# Notebook: nanobody variants against a Chitiniphilus nucleotidyltransferase domain-containing protein

The target was the nucleotidyltransferase domain-containing protein from Chitiniphilus, possibly a single domain of it.

Target sequence: MSMEISNTWRRNELKVKLESLSDRGYQERVWVEGIMPHGVVHDDFDLAVHFIFDDTDLADDIQSCIGEFLFNQYEVDCVALVVKSIDVVFDRYGINRSDGFYIKTPEWDDVVFYAGKALSKLNELDEK

Starting nanobody, numbered sequentially along the chain: EVQLVESGGGLVQAGGSLRLSCVASGITISDDGFAWYRQPPGNERDWVATILDSLIDYADSVKGRFTVSRDNAKNTLYLQMNSLEPEDTATYYCWDITSDIWGQGTLVTVSS

The two are predicted to dock like this:
Amino acid sequence: MSMEISNTWRRNELKVKLESLSDRGYQERVWVEGIMPHGVVHDDFDLAVHFIFDDTDLADDIQSCIGEFLFNQYEVDCVALVVKSIDVVFDRYGINRSDGFYIKTPEWDDVVFYAGKALSKLNELDEK
Amino acid sequence: EVQLVESGGGLVQAGGSLRLSCVASGITISDDGFAWYRQPPGNERDWVATILDSLIDYADSVKGRFTVSRDNAKNTLYLQMNSLEPEDTATYYCWDITSDIWGQGTLVTVSS
């Protein structure tokens, strides 16, 4: 029996954001150098920030996302670390830096790592 | 090598208290996110509590009865369980979210 969520589109968007956050080569080519993938008009770090902090409840009430686009508490715990790691970067450096600035900070290592772990968990659970 | 070792489980009568410990090695407790889960006999693993930095959240079934804390000097995470009920009977696990490492579990049995 597959798990049930009400918003498959939002789940797919979350996976896309996690993929970009976990891929330093993509960040350098796309966000910093502006070399967009085929069929993509624009992408940058700010789109992930808006998704997490403005468009969804991931930053404000992540528990409410269970049943909408997260399956269970395991996913919540993994994604919450991504959100926290971004908050740490913003707390230390402010919110008005370039993408190239953020990805060079030592704290960005945690963003990349936690995003990769969260994406792995979501992919694992999608395959069940 | 990251290792988590739970202890403090045992047999206790309903209304009693226990404190579980989770000792970490190979990772610093203060730098990471951790959770307590429990697996009742014959059931799936249930979430109990999560600690991320200063944020602590609890499952509704344990709020007001269970408290998570940590001792950074001992690199140890604690679960204080008060007002225990038979429904709290389970193997309790700590989980390091970052490394995806679980402890071996410690059995808590609450008798009526």

Every structure and every binding outcome below came from a structure prediction model; none was measured in a laboratory.

## 1. L52W with I97N

This mutant carried two replacements in the binder: L52W in CDR2, and I97N in CDR3. It was predicted to bind worse than the starting design, which remained the current lead. Neither the starting design nor the mutant was placed on the target with confidence, so no contacts could explain the result. In general terms, L52W enlarged a greasy side chain, while I97N exchanged a greasy one for a polar amide. The pair could not be separated.

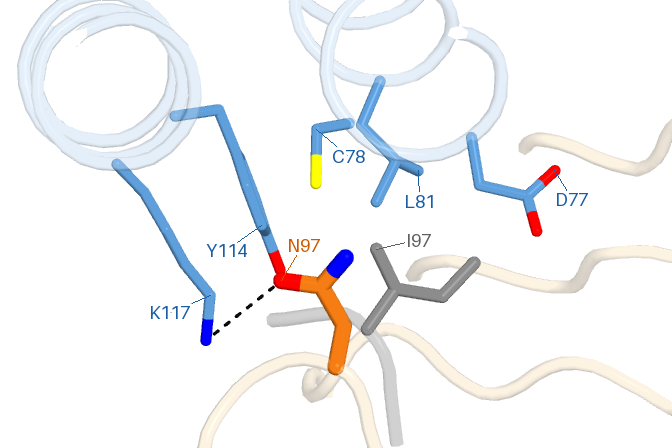
Close-up of I97N, old side chain gray and new one orange, with target residues D77, C78, L81, Y114 and K117 in blue. These views use one predicted model apiece and draw its polar contacts as dashes; the text counts only contacts that most of the models share.

## 2. L52G

Here the binder's CDR2 residue 52 was changed alone, by L52G. The mutant was predicted to bind worse, and the starting design stayed the current lead. The model again gave no trustworthy placement before or after. Glycine has no side chain, so the replacement removed all of leucine's greasy surface; that loss may have contributed, though no contact was available to confirm it.

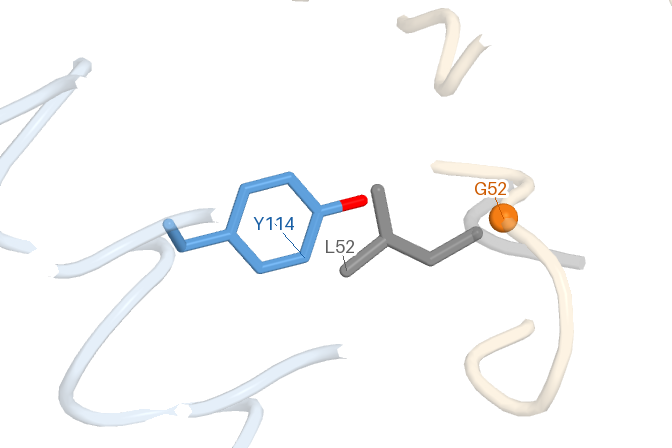
Close-up of L52G, with the old binder laid onto the new pose and target residue Y114 drawn.

## 3. D100W

The single replacement was D100W, in the binder's CDR3. It was predicted to bind worse and was not carried forward. A small, negatively charged side chain had given way to a large, neutral aromatic one. With the binding pose still uncertain on both sides of the comparison, the loss of charge was only a possible reason.

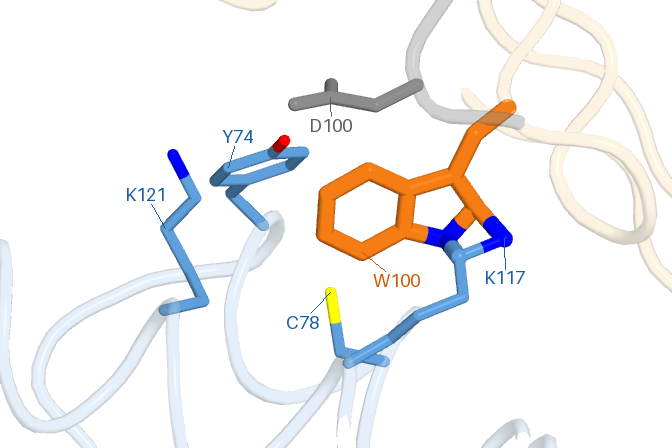
Close-up of D100W, with target residues Y74, C78, K117 and K121 drawn.

## 4. I97H with T98Q

Two neighbors in the binder's CDR3 changed together: I97H and T98Q. The mutant was predicted to bind worse than the current lead, still the starting design. I97H put a polar ring where a greasy side chain had been, and T98Q lengthened a polar side chain. Neither version had a reliable pose, so the contacts were silent on which replacement mattered.

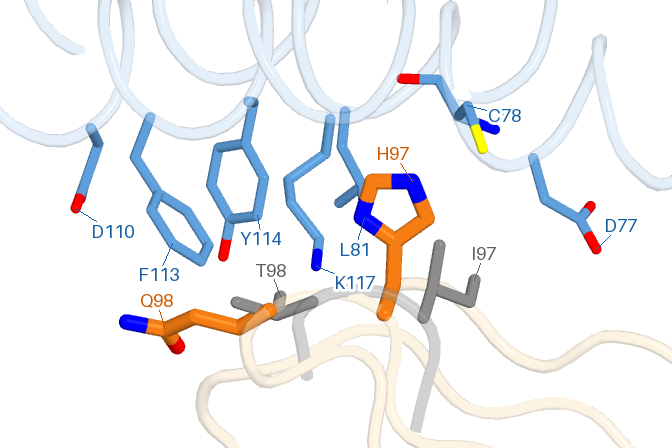
Close-up of I97H and T98Q, with target residues D77, C78, L81, D110, F113, Y114 and K117 drawn.

## 5. G33D with D53V

This mutant combined G33D in CDR1 with D53V in CDR2 of the binder. It, too, was predicted to bind worse, and the lead did not change. One replacement added a negative charge and the other removed one, leaving the net charge as it was but moving it between loops. Without a confident pose, nothing firmer could be said.

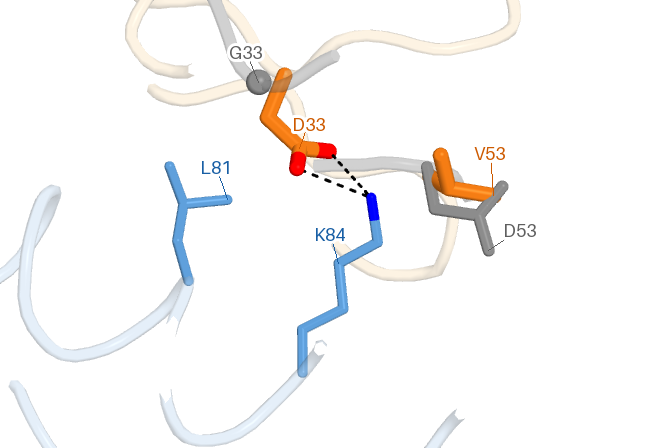
Close-up of G33D and D53V, with target residues L81 and K84 drawn.

## 6. L52F with I97D

The binder's positions 52 and 97 were changed together again, by L52F in CDR2 and I97D in CDR3. The mutant was predicted to bind worse, so the starting design was kept. L52F preserved greasy character in a larger, aromatic form, whereas I97D brought a negative charge in place of a greasy side chain. The charge may have been unwelcome, but the unresolved pose left that untested.

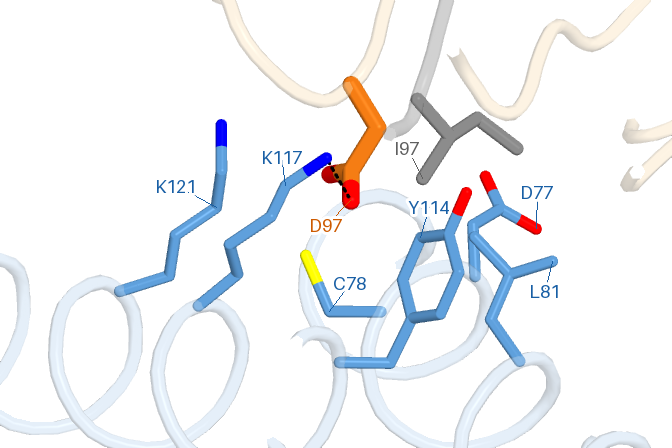
Close-up of I97D, with target residues D77, C78, L81, Y114, K117 and K121 drawn.

## 7. D57T

A single replacement, D57T, was made near the end of the binder's CDR2. This mutant was predicted to bind better and became the current lead. The model now placed the binder with confidence, yet T57 itself made no lasting contact with the target. Removing a negative charge may have helped indirectly, but the contacts did not show how.

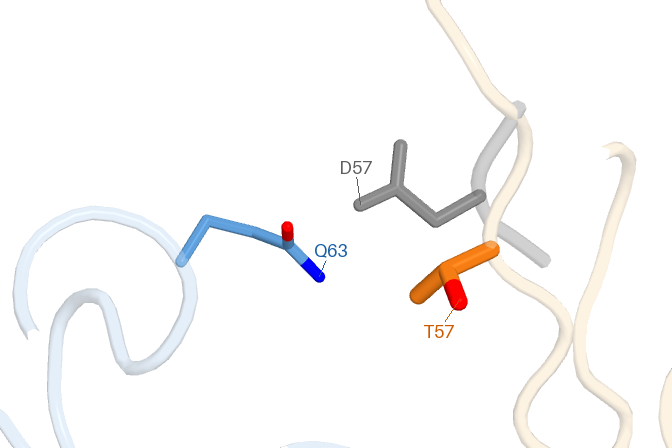
Close-up of D57T, with target residue Q63 drawn.

## 8. L52I with D53G

Two adjacent CDR2 residues of the binder were replaced, L52I and D53G. The mutant was predicted to bind better and became the current lead. L52 had lain against the target's A80 and L81; I52 kept both and also reached K84. D53 had made only a glancing contact with K84, and G53 made none worth counting. Elsewhere, the binder's D32 gained a hydrogen bond to the target's Y114. The broader greasy contact of I52 probably helped, although the two replacements were not tested apart.

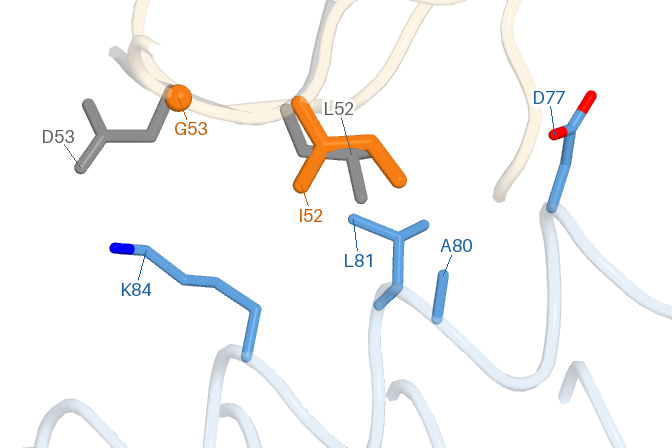
Close-up of L52I and D53G, with target residues D77, A80, L81 and K84 drawn.

## 9. D32E with T50S

The binder changed at D32E in CDR1 and T50S in CDR2. The mutant was predicted to bind worse, so the lead from trial 8 stayed. D32 had hydrogen-bonded to the target's Y114, but E32, with the same charge on a longer side chain, had no stable contact. T50 had both hydrogen-bonded to and rested against the target's D77; S50 kept only the hydrogen bond, while I52 newly touched D77. The lost contacts fit the outcome, but could not be weighed separately.

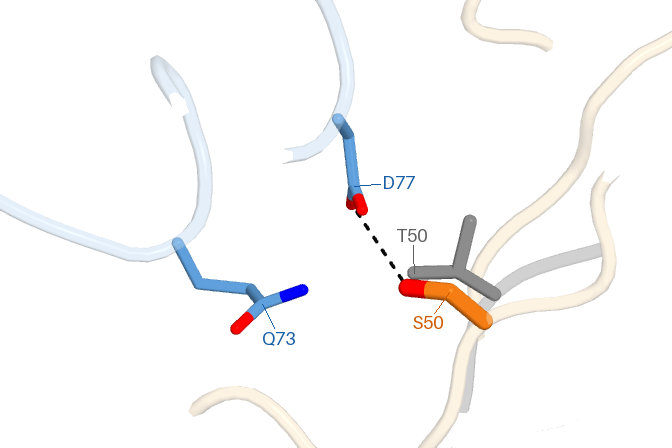
Close-up of T50S, with target residues Q73 and D77 drawn.

## 10. I97Y with D100S

Both replacements, I97Y and D100S, fell in the binder's CDR3. The mutant was predicted to bind worse and was set aside. I97 had nestled against the target's D77, C78 and L81. Y97 gave up C78 but touched Y74 and added a hydrogen bond to D77. D100 had formed a salt bridge with the target's K121, despite lying near the like-charged E124; S100 instead hydrogen-bonded to K117. The binder's D31 and D32 also lost their hydrogen bonds to the target's Y114. Losing the salt bridge was one likely cost, and the new contacts evidently did not make up the difference.

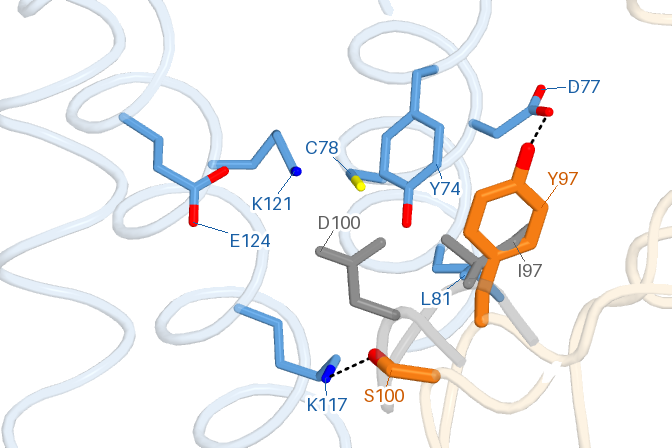
Close-up of I97Y and D100S, with target residues Y74, D77, C78, L81, K117, K121 and E124 drawn.

## 11. D31Q

D31Q, in the binder's CDR1, was tested alone. The mutant was predicted to bind about as well as the current lead, which was retained. At this position the hydrogen bond to the target's Y114 came from the binder's backbone, and it was present before and after. That probably explains why exchanging a charged side chain for a neutral amide mattered so little.

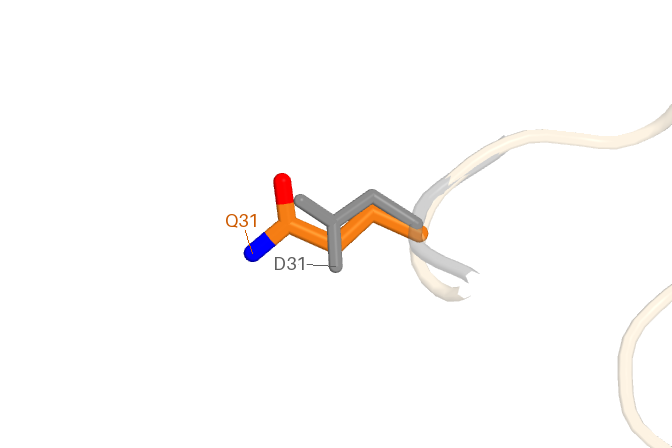
Close-up of D31Q, with no target residue near enough to be drawn.

## 12. T50W with I52L

Two CDR2 positions of the binder were altered, T50W and I52L. The mutant was predicted to bind far worse, and the current lead was unchanged. T50 had contacted the target's D77, and I52 had covered A80, L81 and K84; with both replaced, the confident pose disappeared. Tryptophan is much bulkier than threonine and may not have fitted, but I52L changed too, so the blame could not be assigned.

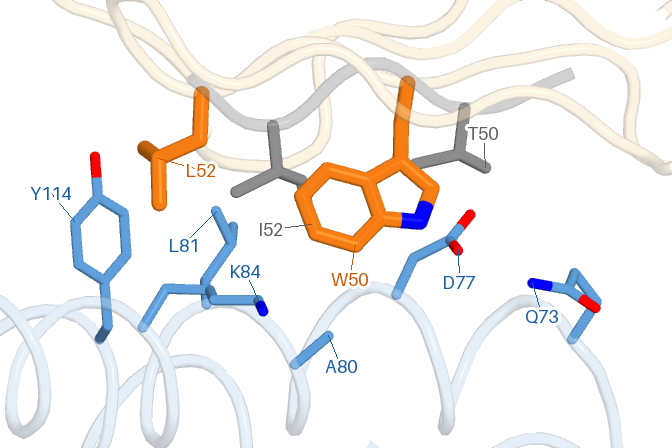
Close-up of T50W and I52L, with target residues Q73, D77, A80, L81, K84 and Y114 drawn.

## 13. D31N with S99N

The binder's CDR1 received D31N and its CDR3 received S99N. The mutant was predicted to bind worse and was not adopted. The backbone hydrogen bond from D31 to the target's Y114 faded to a slight touch at N31, while residue 99 had no firm contact in either version. The binder's D32 lost its hydrogen bond to Y114, and D100 its salt bridge with K121. New contacts from Y37 to D77 and from W47 to Q63 did not compensate. The lost polar contacts probably mattered, whichever replacement caused them.

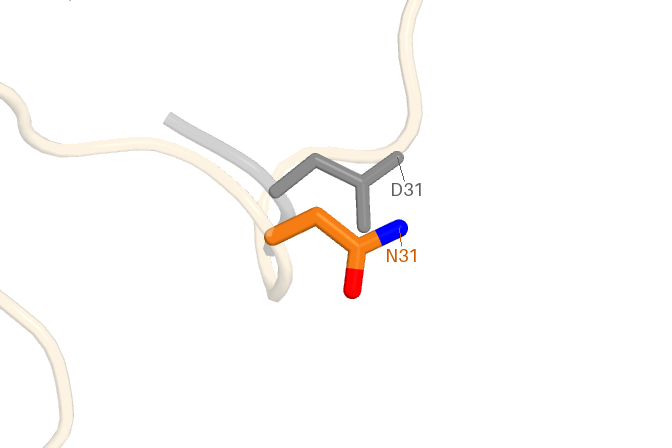
Close-up of D31N, with no target residue near enough to be drawn.

## 14. I97H

This time I97H was made alone in the binder's CDR3. The mutant was predicted to bind far worse, leaving the lead in place. I97 had sat against the target's D77, C78 and L81, and with histidine there the model no longer found a confident pose. A likely reason is that the polar ring was a poor substitute for isoleucine's greasy surface.

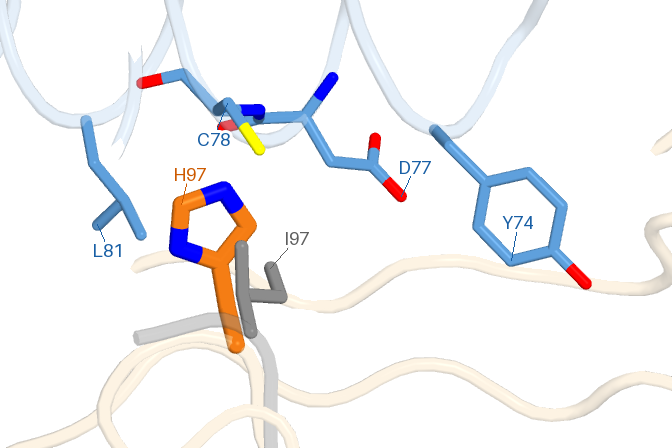
Close-up of I97H, with target residues Y74, D77, C78 and L81 drawn.

## 15. L55T with T98I

The replacements were L55T in the binder's CDR2 and T98I in its CDR3. The mutant was predicted to bind better and became the current lead. Position 55 had no stable target contact before or after. T98 had rested on the target's F113 and Y114; I98 kept those and extended to L81 and K117. The larger greasy side chain plausibly helped, though L55T could not be ruled out as a contributor.

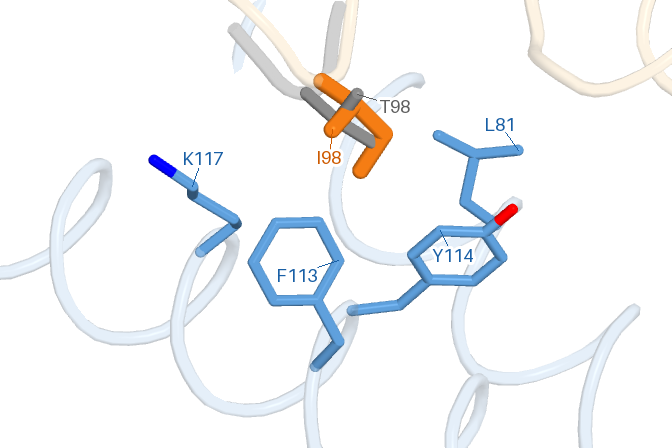
Close-up of T98I, with target residues L81, F113, Y114 and K117 drawn.

## 16. W95Q with I98P

Two CDR3 residues of the binder changed, W95Q and I98P. The mutant was predicted to bind better and replaced the current lead. W95 had leaned on the target's Y74 and D77, whereas Q95 only grazed Y74. P98 held on to L81, F113 and Y114 but let go of K117. Both positions therefore lost contacts, and the contacts did not explain the gain.

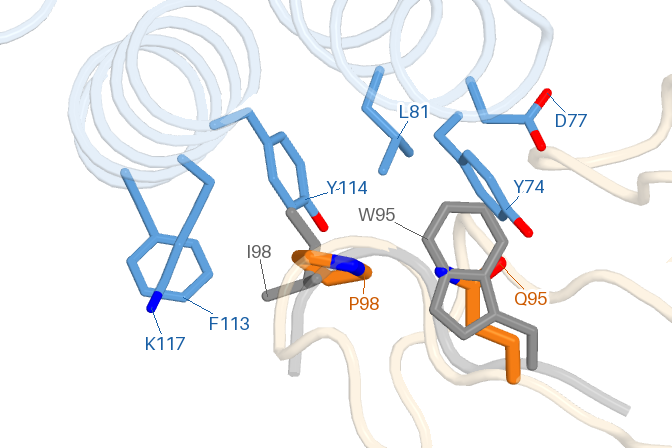
Close-up of W95Q and I98P, with target residues Y74, D77, L81, F113, Y114 and K117 drawn.

## Final design

The mutant from trial 16 was the overall best, predicted to bind far better than the starting design, with a confident modelled interface. It carried D57T, L52I, D53G, L55T, T98P and W95Q.

Final sequence: EVQLVESGGGLVQAGGSLRLSCVASGITISDDGFAWYRQPPGNERDWVATIIGSTITYADSVKGRFTVSRDNAKNTLYLQMNSLEPEDTATYYCQDIPSDIWGQGTLVTVSS

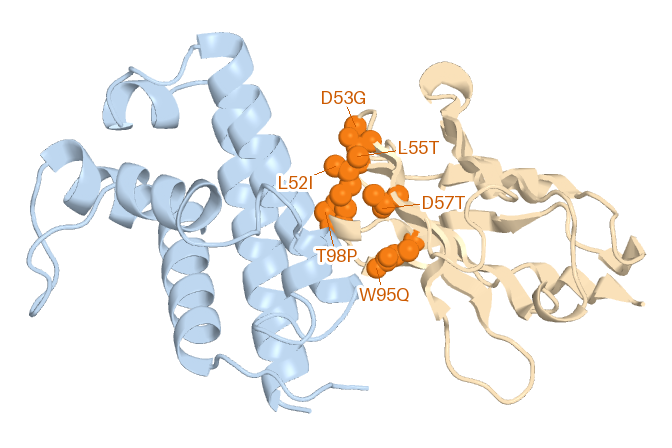
The whole final complex, target pale blue and binder pale orange, with side chains that differ from the start shown as orange spheres.

## What this target wants from a binder

The predictions favored a greasy center flanked by polar contacts. Binder position 97 wanted isoleucine, against the target's D77, C78 and L81: histidine alone was far worse, and asparagine, aspartate and tyrosine also did worse, each alongside another replacement. Position 52 favored a mid-sized greasy side chain against A80, L81 and K84. Isoleucine served there, and glycine alone was worse; tryptophan and phenylalanine failed only in pairs.

At position 98, isoleucine and then proline appeared in improved designs, both touching L81, F113 and Y114, but each had a partner. Threonine at 50 suited D77; serine and tryptophan there came in weaker pairs. Aspartate at 100 was worth keeping for its salt bridge with K121, since tryptophan alone was worse, as was serine in a pair. The framework residues Y37 and W102 (both on Y74) and W47 (on Q73) completed the modelled interface.

Away from these contacts, threonine was favored over aspartate at 57, while position 31 tolerated glutamine. The predictions advise against polar replacements at 97, loss of the side chain at 52, and loss of the negative charge at 100.